Researcher: The target is a DUF1488 domain-containing protein from Pseudomonadota. Its site spans helices, strands and loops, with several lysines, arginines and histidines.

Target sequence: MNSPSGADESPTGSGAAKNAAQWRADIASLVFPVPEHGAICAVHRGAFRTLLGAEPVPEACLSYFERHADSLRAAARAKILRKGIPVGTNLHLTSRDIARKLLEADQIECGER

Our first template, a 73-residue minibinder: MTLEELRKKYIAEISDLYIEINKMLSPLSDLVDDFYTDFISDILAAKSIEELKALYDEYMSNLKDYRKAIKAQ

Co-folded model of the target and the binder:
Amino acid sequence: MNSPSGADESPTGSGAAKNAAQWRADIASLVFPVPEHGAICAVHRGAFRTLLGAEPVPEACLSYFERHADSLRAAARAKILRKGIPVGTNLHLTSRDIARKLLEADQIECGER
Amino acid sequence: MTLEELRKKYIAEISDLYIEINKMLSPLSDLVDDFYTDFISDILAAKSIEELKALYDEYMSNLKDYRKAIKAQ
Repeated sequence: MNSPSGADESPTGSGAAKNAAQWRADIASLVFPVPEHGAICAVHRGAFRTLLGAEPVPEACLSYFERHADSLRAAARAKILRKGIPVGTNLHLTSRDIARKLLEADQIECGER
Repeated sequence: MTLEELRKKYIAEISDLYIEINKMLSPLSDLVDDFYTDFISDILAAKSIEELKALYDEYMSNLKDYRKAIKAQ
């Protein structure tokens, strides 16, 4: 069901469809690809609970990703570099990883907008 | 309970569950390993009981969901 090649809701392009976030109910997490690293990044419902102040439904997690996709991708890249995560090795983000990057993005936006 | 007593308790509880999960050898191992090293770093840096409890809650719920997923395989 969660096949990257078979998603019928995906945008155009089968390779580009793998860049979209998906909810994996088995691990109660939103997952999104990190294509330059050949891996996926997982964000657990508990992280969203902390960020949103309440236990979210999966759609709320997906909407959060749509609003903050650049920051979540940046948080994944920053963690890979900080921890030296090998190419092809999956990773996760905590609420703290994400909150830090949201703060950085907000500071950049204030300075450029 | 003191800050250090609670820290030690939470480290022990998360570490016990991590060891249990690690023995199962799963496609989720990368996520679990990354998760655990983040936990240790975060829990050692925490400076208040409130911070310890928040970290424990998020990490423990995540790890329990990983265990459930692995056992369902």

Modeller: The binder meets this site through helices 2 and 3. All structures and binding changes here are computed, not measured.

Researcher: What do Asp65Pro and Tyr66Ala do in helix 3?

Modeller: Computed binding goes down sharply. Asp65 had a hydrogen bond to target His44 and a salt bridge to Arg45, while Tyr66 rested on target Ile27. No reliable complex emerges. Proline may disrupt the helix, but the two effects cannot be separated.

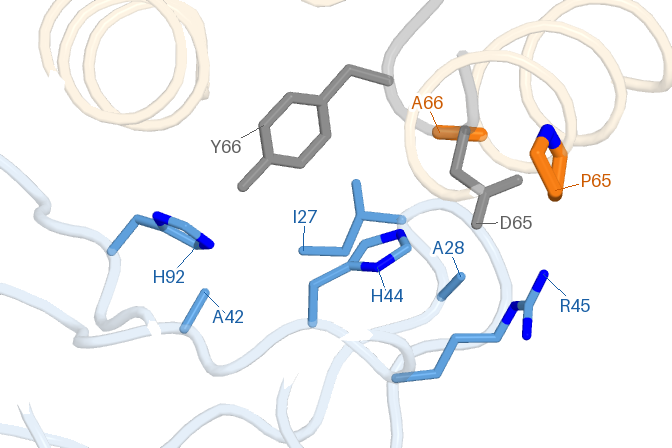
Asp65Pro and Tyr66Ala near target Ile27, His44 and Arg45, with old side chains gray, new ones orange and target residues blue. Throughout, dashed lines are the polar contacts of just the one model drawn; the text counts only contacts that most of the models share.

Researcher: And Ala69Leu, further along that helix?

Modeller: It comes out far behind in the prediction. Alanine grazed target Asp26 and Ile27. Leucine reaches target Ala28, but binder Asp57 and Glu58 lose contacts, suggesting that the added bulk shifts the helix.

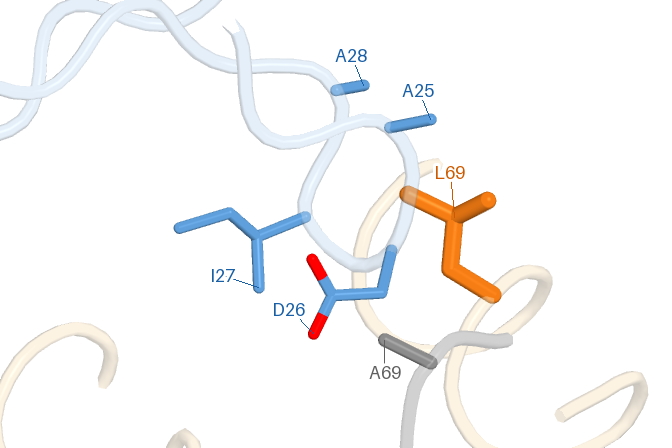
Ala69Leu beside target Asp26, Ile27 and Ala28.

Researcher: What about Asp42Ala in helix 2 with Glu51Asp in helix 3?

Modeller: This is expected to be a weaker binder. Position 42 gives up a faint contact with target Arg96, while Asp51 keeps the salt bridge to it. Elsewhere, binder Asp34 loses hydrogen bonds and Asp57 its bridge to target Arg49, which may explain the decline.

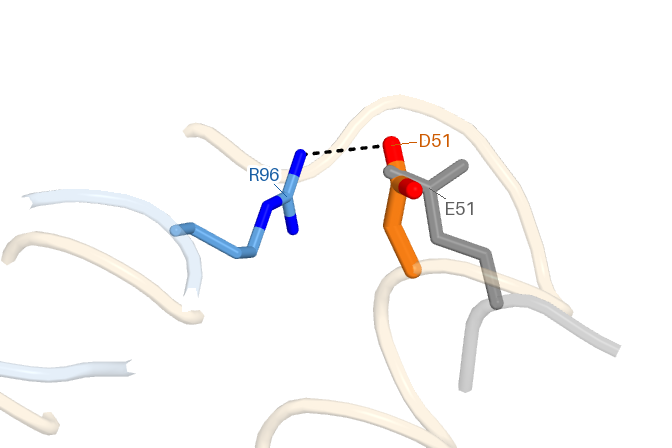
Glu51Asp beside target Arg96.

Researcher: How does Asp38Pro fare in helix 2?

Modeller: Computed binding falls steeply. The aspartate bridged to target Lys79 and Lys83, and the variant has no dependable placement. Proline removes that charge and probably strains the helix too.

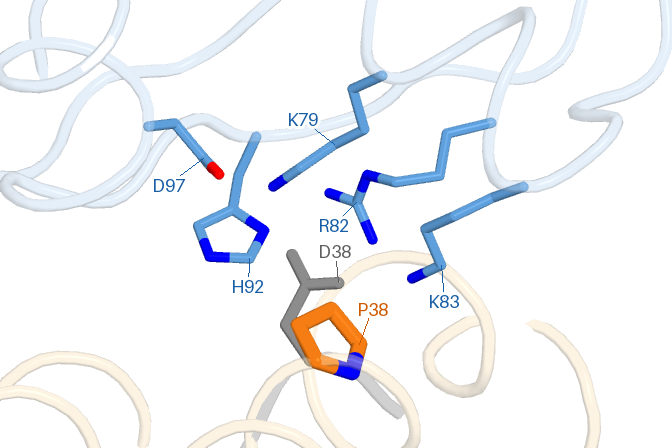
Asp38Pro, overlaid on the template's pose, near target Lys79 and Lys83.

Researcher: And Asp34Asn, a turn earlier?

Modeller: The prediction is about level, so the template stays. Asparagine still touches target Leu91 but loses aspartate's salt bridge to Lys83 and its hydrogen bonds to Lys83 and His92. Those links apparently add little net benefit here.

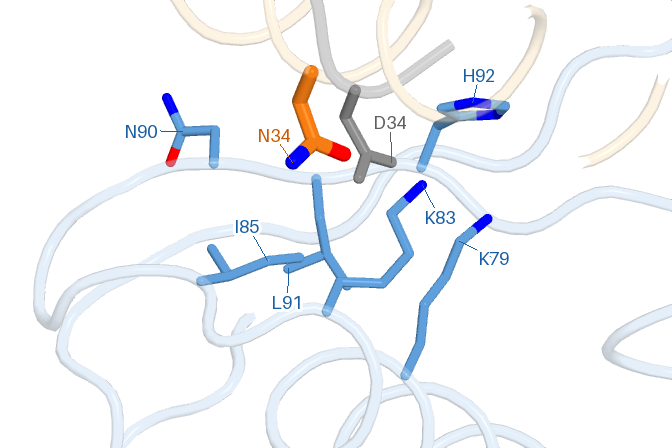
Asp34Asn near target Lys83, Leu91 and His92.

Researcher: What happens with Leu31Asp, also in helix 2?

Modeller: Computed binding goes up, and this becomes the template. Leucine lay against target Ala42, Asn90 and Leu91, whereas aspartate keeps only Asn90. Although binder Asp34 and Asp38 shed some contacts, Asp42 gains a salt bridge to target Arg96, and binder Tyr66 a hydrogen bond to target His92. A small polar residue may let the binder settle better against this loop.

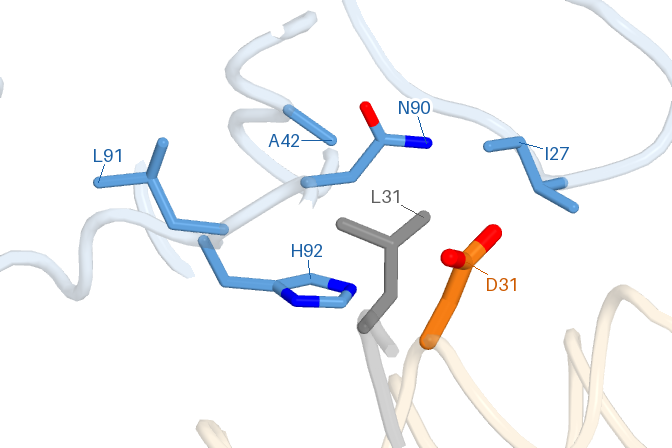
Leu31Asp near target Ala42, Asn90 and Leu91.

Researcher: What of Lys9Glu in helix 1 with Phe35Tyr in helix 2?

Modeller: The pair comes out ahead in the prediction, and both join the template. Position 9 has no stable target contact either way, and tyrosine lies against target His92 as phenylalanine did. The contacts don't explain the gain; the added hydroxyl or a more negative overall charge could contribute.

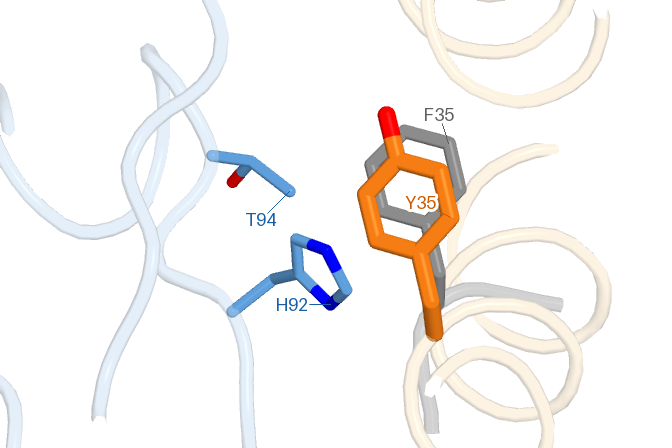
Phe35Tyr beside target His92 and Thr94.

Researcher: How does the round with Asp38Ser and Asp65Asn go?

Modeller: A much weaker binder is expected, with no trustworthy docked arrangement. Both replacements remove an acid, one facing target Lys79 and Lys83, the other target Arg45. Lost charge pairing is a plausible cause.

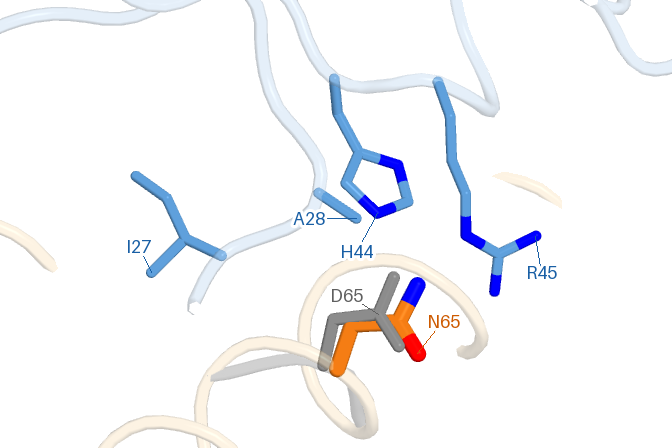
Asp65Asn, overlaid on the template's pose, near target His44 and Arg45.

Researcher: And Tyr35His alone?

Modeller: It lands far behind in the prediction. Histidine still touches target His92, but binder Tyr66 loses its hold on that residue, and binder Asp34 its backbone hydrogen bond with target Lys83. The larger ring may support the surrounding contacts.

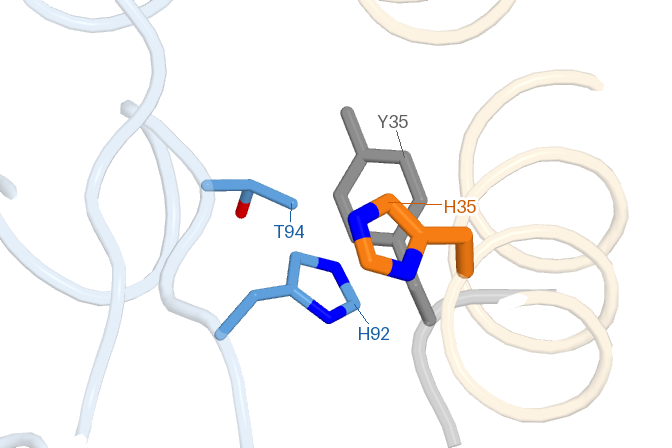
Tyr35His beside target His92 and Thr94.

Researcher: What does Asp31Glu do?

Modeller: Computed binding drops a long way. Glutamate keeps the charge and the hydrogen bond that Asp31 now makes to target Asn90, yet binder Tyr66 parts from target His92. The extra length seems to be poorly accommodated.

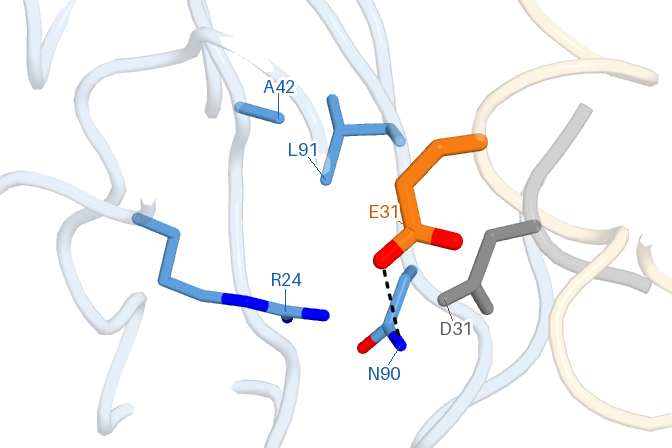
Asp31Glu near target Arg24, Asn90 and Leu91.

Researcher: And Leu55Tyr with Ser61Trp, in helix 3?

Modeller: They come out far behind in the prediction. Position 55 stays against target Arg96. Where serine only skimmed the surface, tryptophan presses on target Arg45, Gly46, Arg49 and Pro56. New contacts form elsewhere too, but binder Asp34 and Thr37 lose hydrogen bonds to target Lys83, perhaps because the bulk tilts the binder.

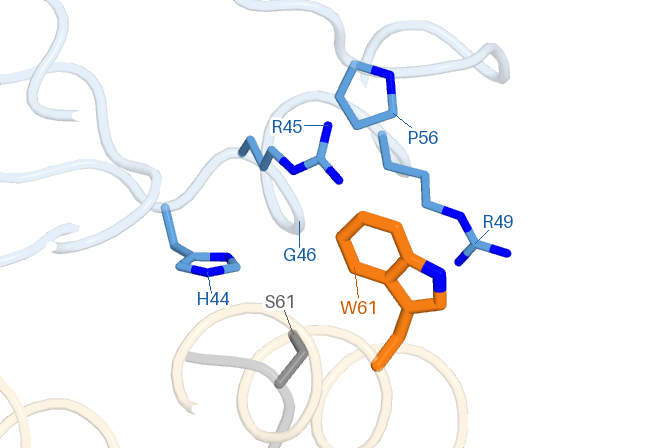
Ser61Trp near target Arg45, Gly46, Arg49 and Pro56.

Researcher: What about Asp38Asn?

Modeller: Computed binding goes down heavily, and the binder's placement becomes uncertain. Asparagine is close to aspartate in size but cannot form salt bridges with target Lys79 and Lys83. This single replacement points to a need for charge, consistent with the proline and serine variants.

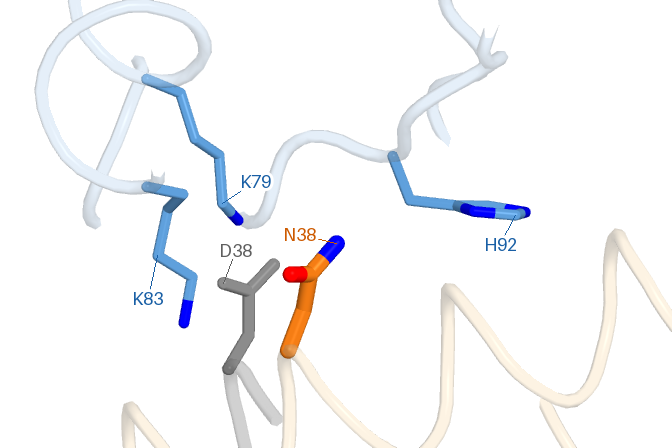
Asp38Asn near target Lys79, Lys83 and His92.

Researcher: How about Glu58Met with Asp65Asn, both in helix 3?

Modeller: The variant is expected to bind far more weakly and finds no convincing pose. Glu58 lay against target Gly46 and Ala47 and hydrogen-bonded to Thr50 and Ser95. Methionine cannot reproduce those bonds, but binder position 65 also loses its charge, so either change could be responsible.

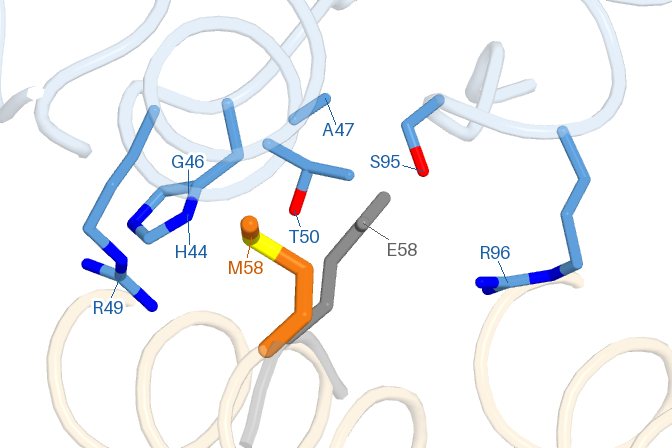
Glu58Met, overlaid on the template's pose, near target Gly46, Thr50 and Ser95.

Researcher: And Tyr35Thr with Tyr66Val?

Modeller: The prediction puts them far behind. Both tyrosines touched target His92. Threonine still does, but valine loses that contact, its hydrogen bond and the contact with target Ile27. These short, branched side chains probably lack the reach, and they also suit helices less well.

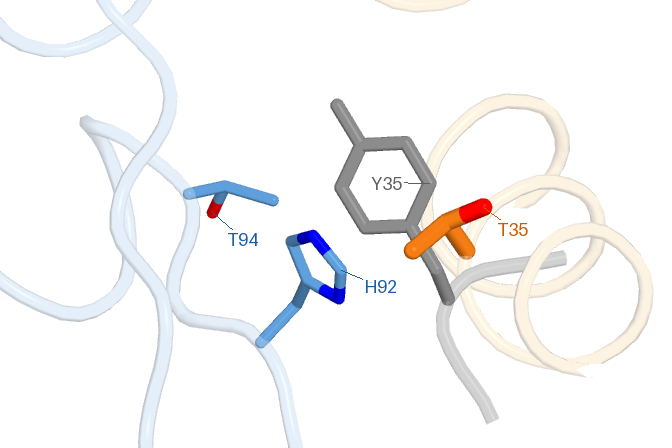
Tyr35Thr beside target His92 and Thr94.

Researcher: What does Asp57Asn do in helix 3?

Modeller: Computed binding goes down. In this template either residue only brushes target Arg49, so direct contacts offer little explanation. Longer-range attraction to the arginine may be lost.

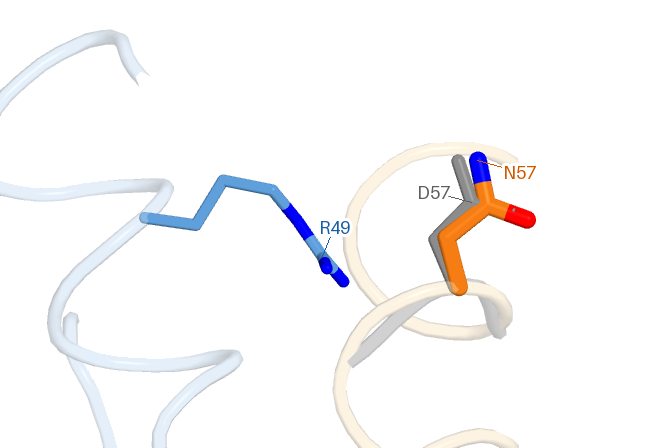
Asp57Asn beside target Arg49.

Researcher: And Asp31Leu, restoring the starting residue?

Modeller: That is expected to be a much weaker binder. Leucine regains contact with target Leu91 but forfeits the hydrogen bond to Asn90. Taken with the glutamate result, this suggests that both polarity and length matter here.

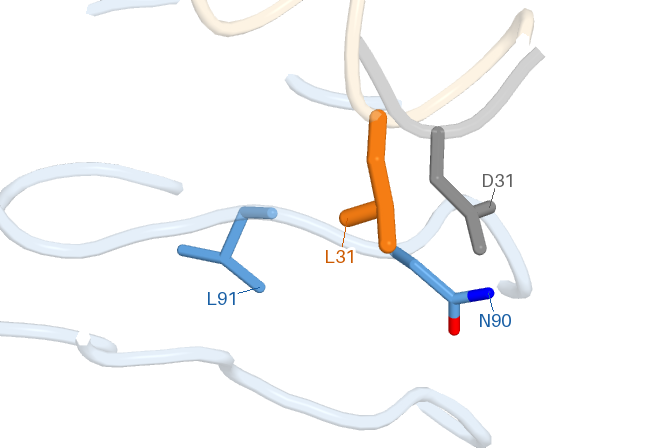
Asp31Leu beside target Asn90 and Leu91.

Researcher: How does Ala69Leu fare on the current template?

Modeller: It again falls far behind in the prediction, this time without a reliable complex. Alanine now sits against target Asp26, apparently leaving too little room for leucine.

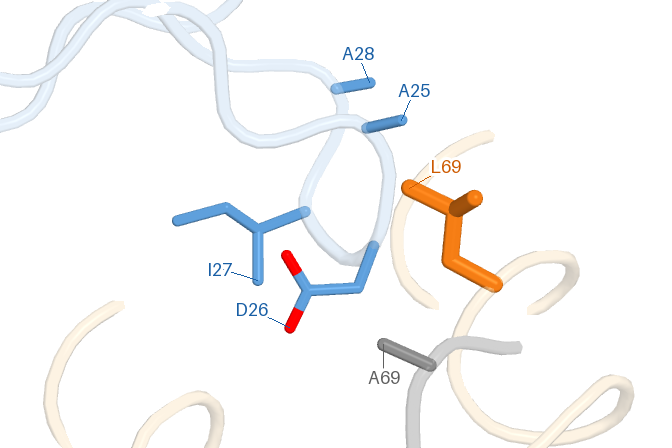
Ala69Leu near target Asp26, Ile27 and Ala28.

Researcher: What about Glu58Leu with Asn62Glu, in helix 3?

Modeller: Computed binding goes down greatly, and no pose is well supported. Leucine cannot hydrogen-bond to target Thr50 and Ser95, while position 62 puts a longer, charged side chain where asparagine met target His44. Their separate effects are unknown.

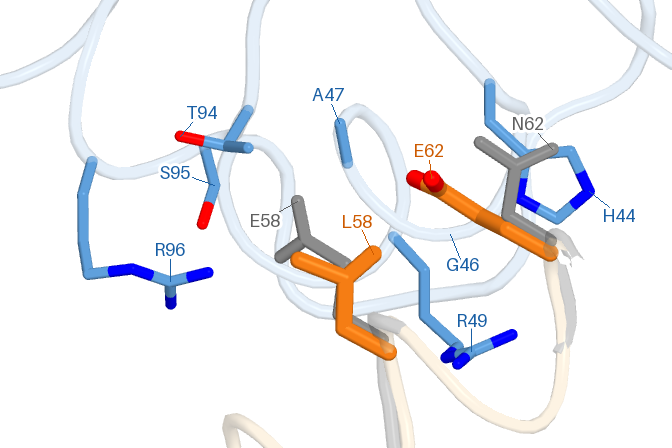
Glu58Leu and Asn62Glu, overlaid on the template's pose, near target His44, Thr50 and Ser95.

Researcher: Which design is best overall?

Modeller: The template carrying Lys9Glu, Leu31Asp and Phe35Tyr. It comes out far ahead of the start in the prediction, with a confidently modelled interface.

Its sequence: MTLEELRKEYIAEISDLYIEINKMLSPLSDDVDDYYTDFISDILAAKSIEELKALYDEYMSNLKDYRKAIKAQ

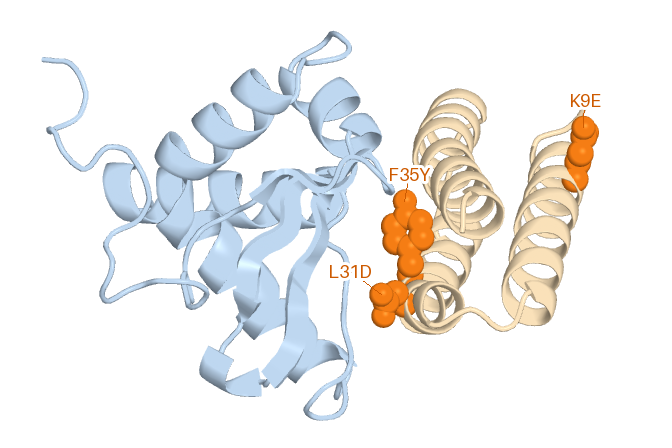
The whole complex, with the target pale blue, the binder pale orange and side chains that differ from the start as orange spheres.

Researcher: So what does this target want from a binder?

Modeller: On helix 2, the predictions favor aspartate at 38 for target Lys79 and Lys83, a short acid at 31 for target Asn90, and tyrosine at 35 against target His92. The charge at binder position 34 appears dispensable, at least in the starting design.

On helix 3, they favor a small residue at 69 and an acid at 57. They also support keeping Glu58 for target Thr50 and Ser95, Asp65 for target His44 and Arg45, and Tyr66 for target Ile27 and His92, though that evidence comes only from paired replacements.

They disfavor proline in these helices, neutralizing binder Asp38, lengthening Asp31, shrinking Tyr35 and adding bulk along helix 3, even when that bulk makes new contacts.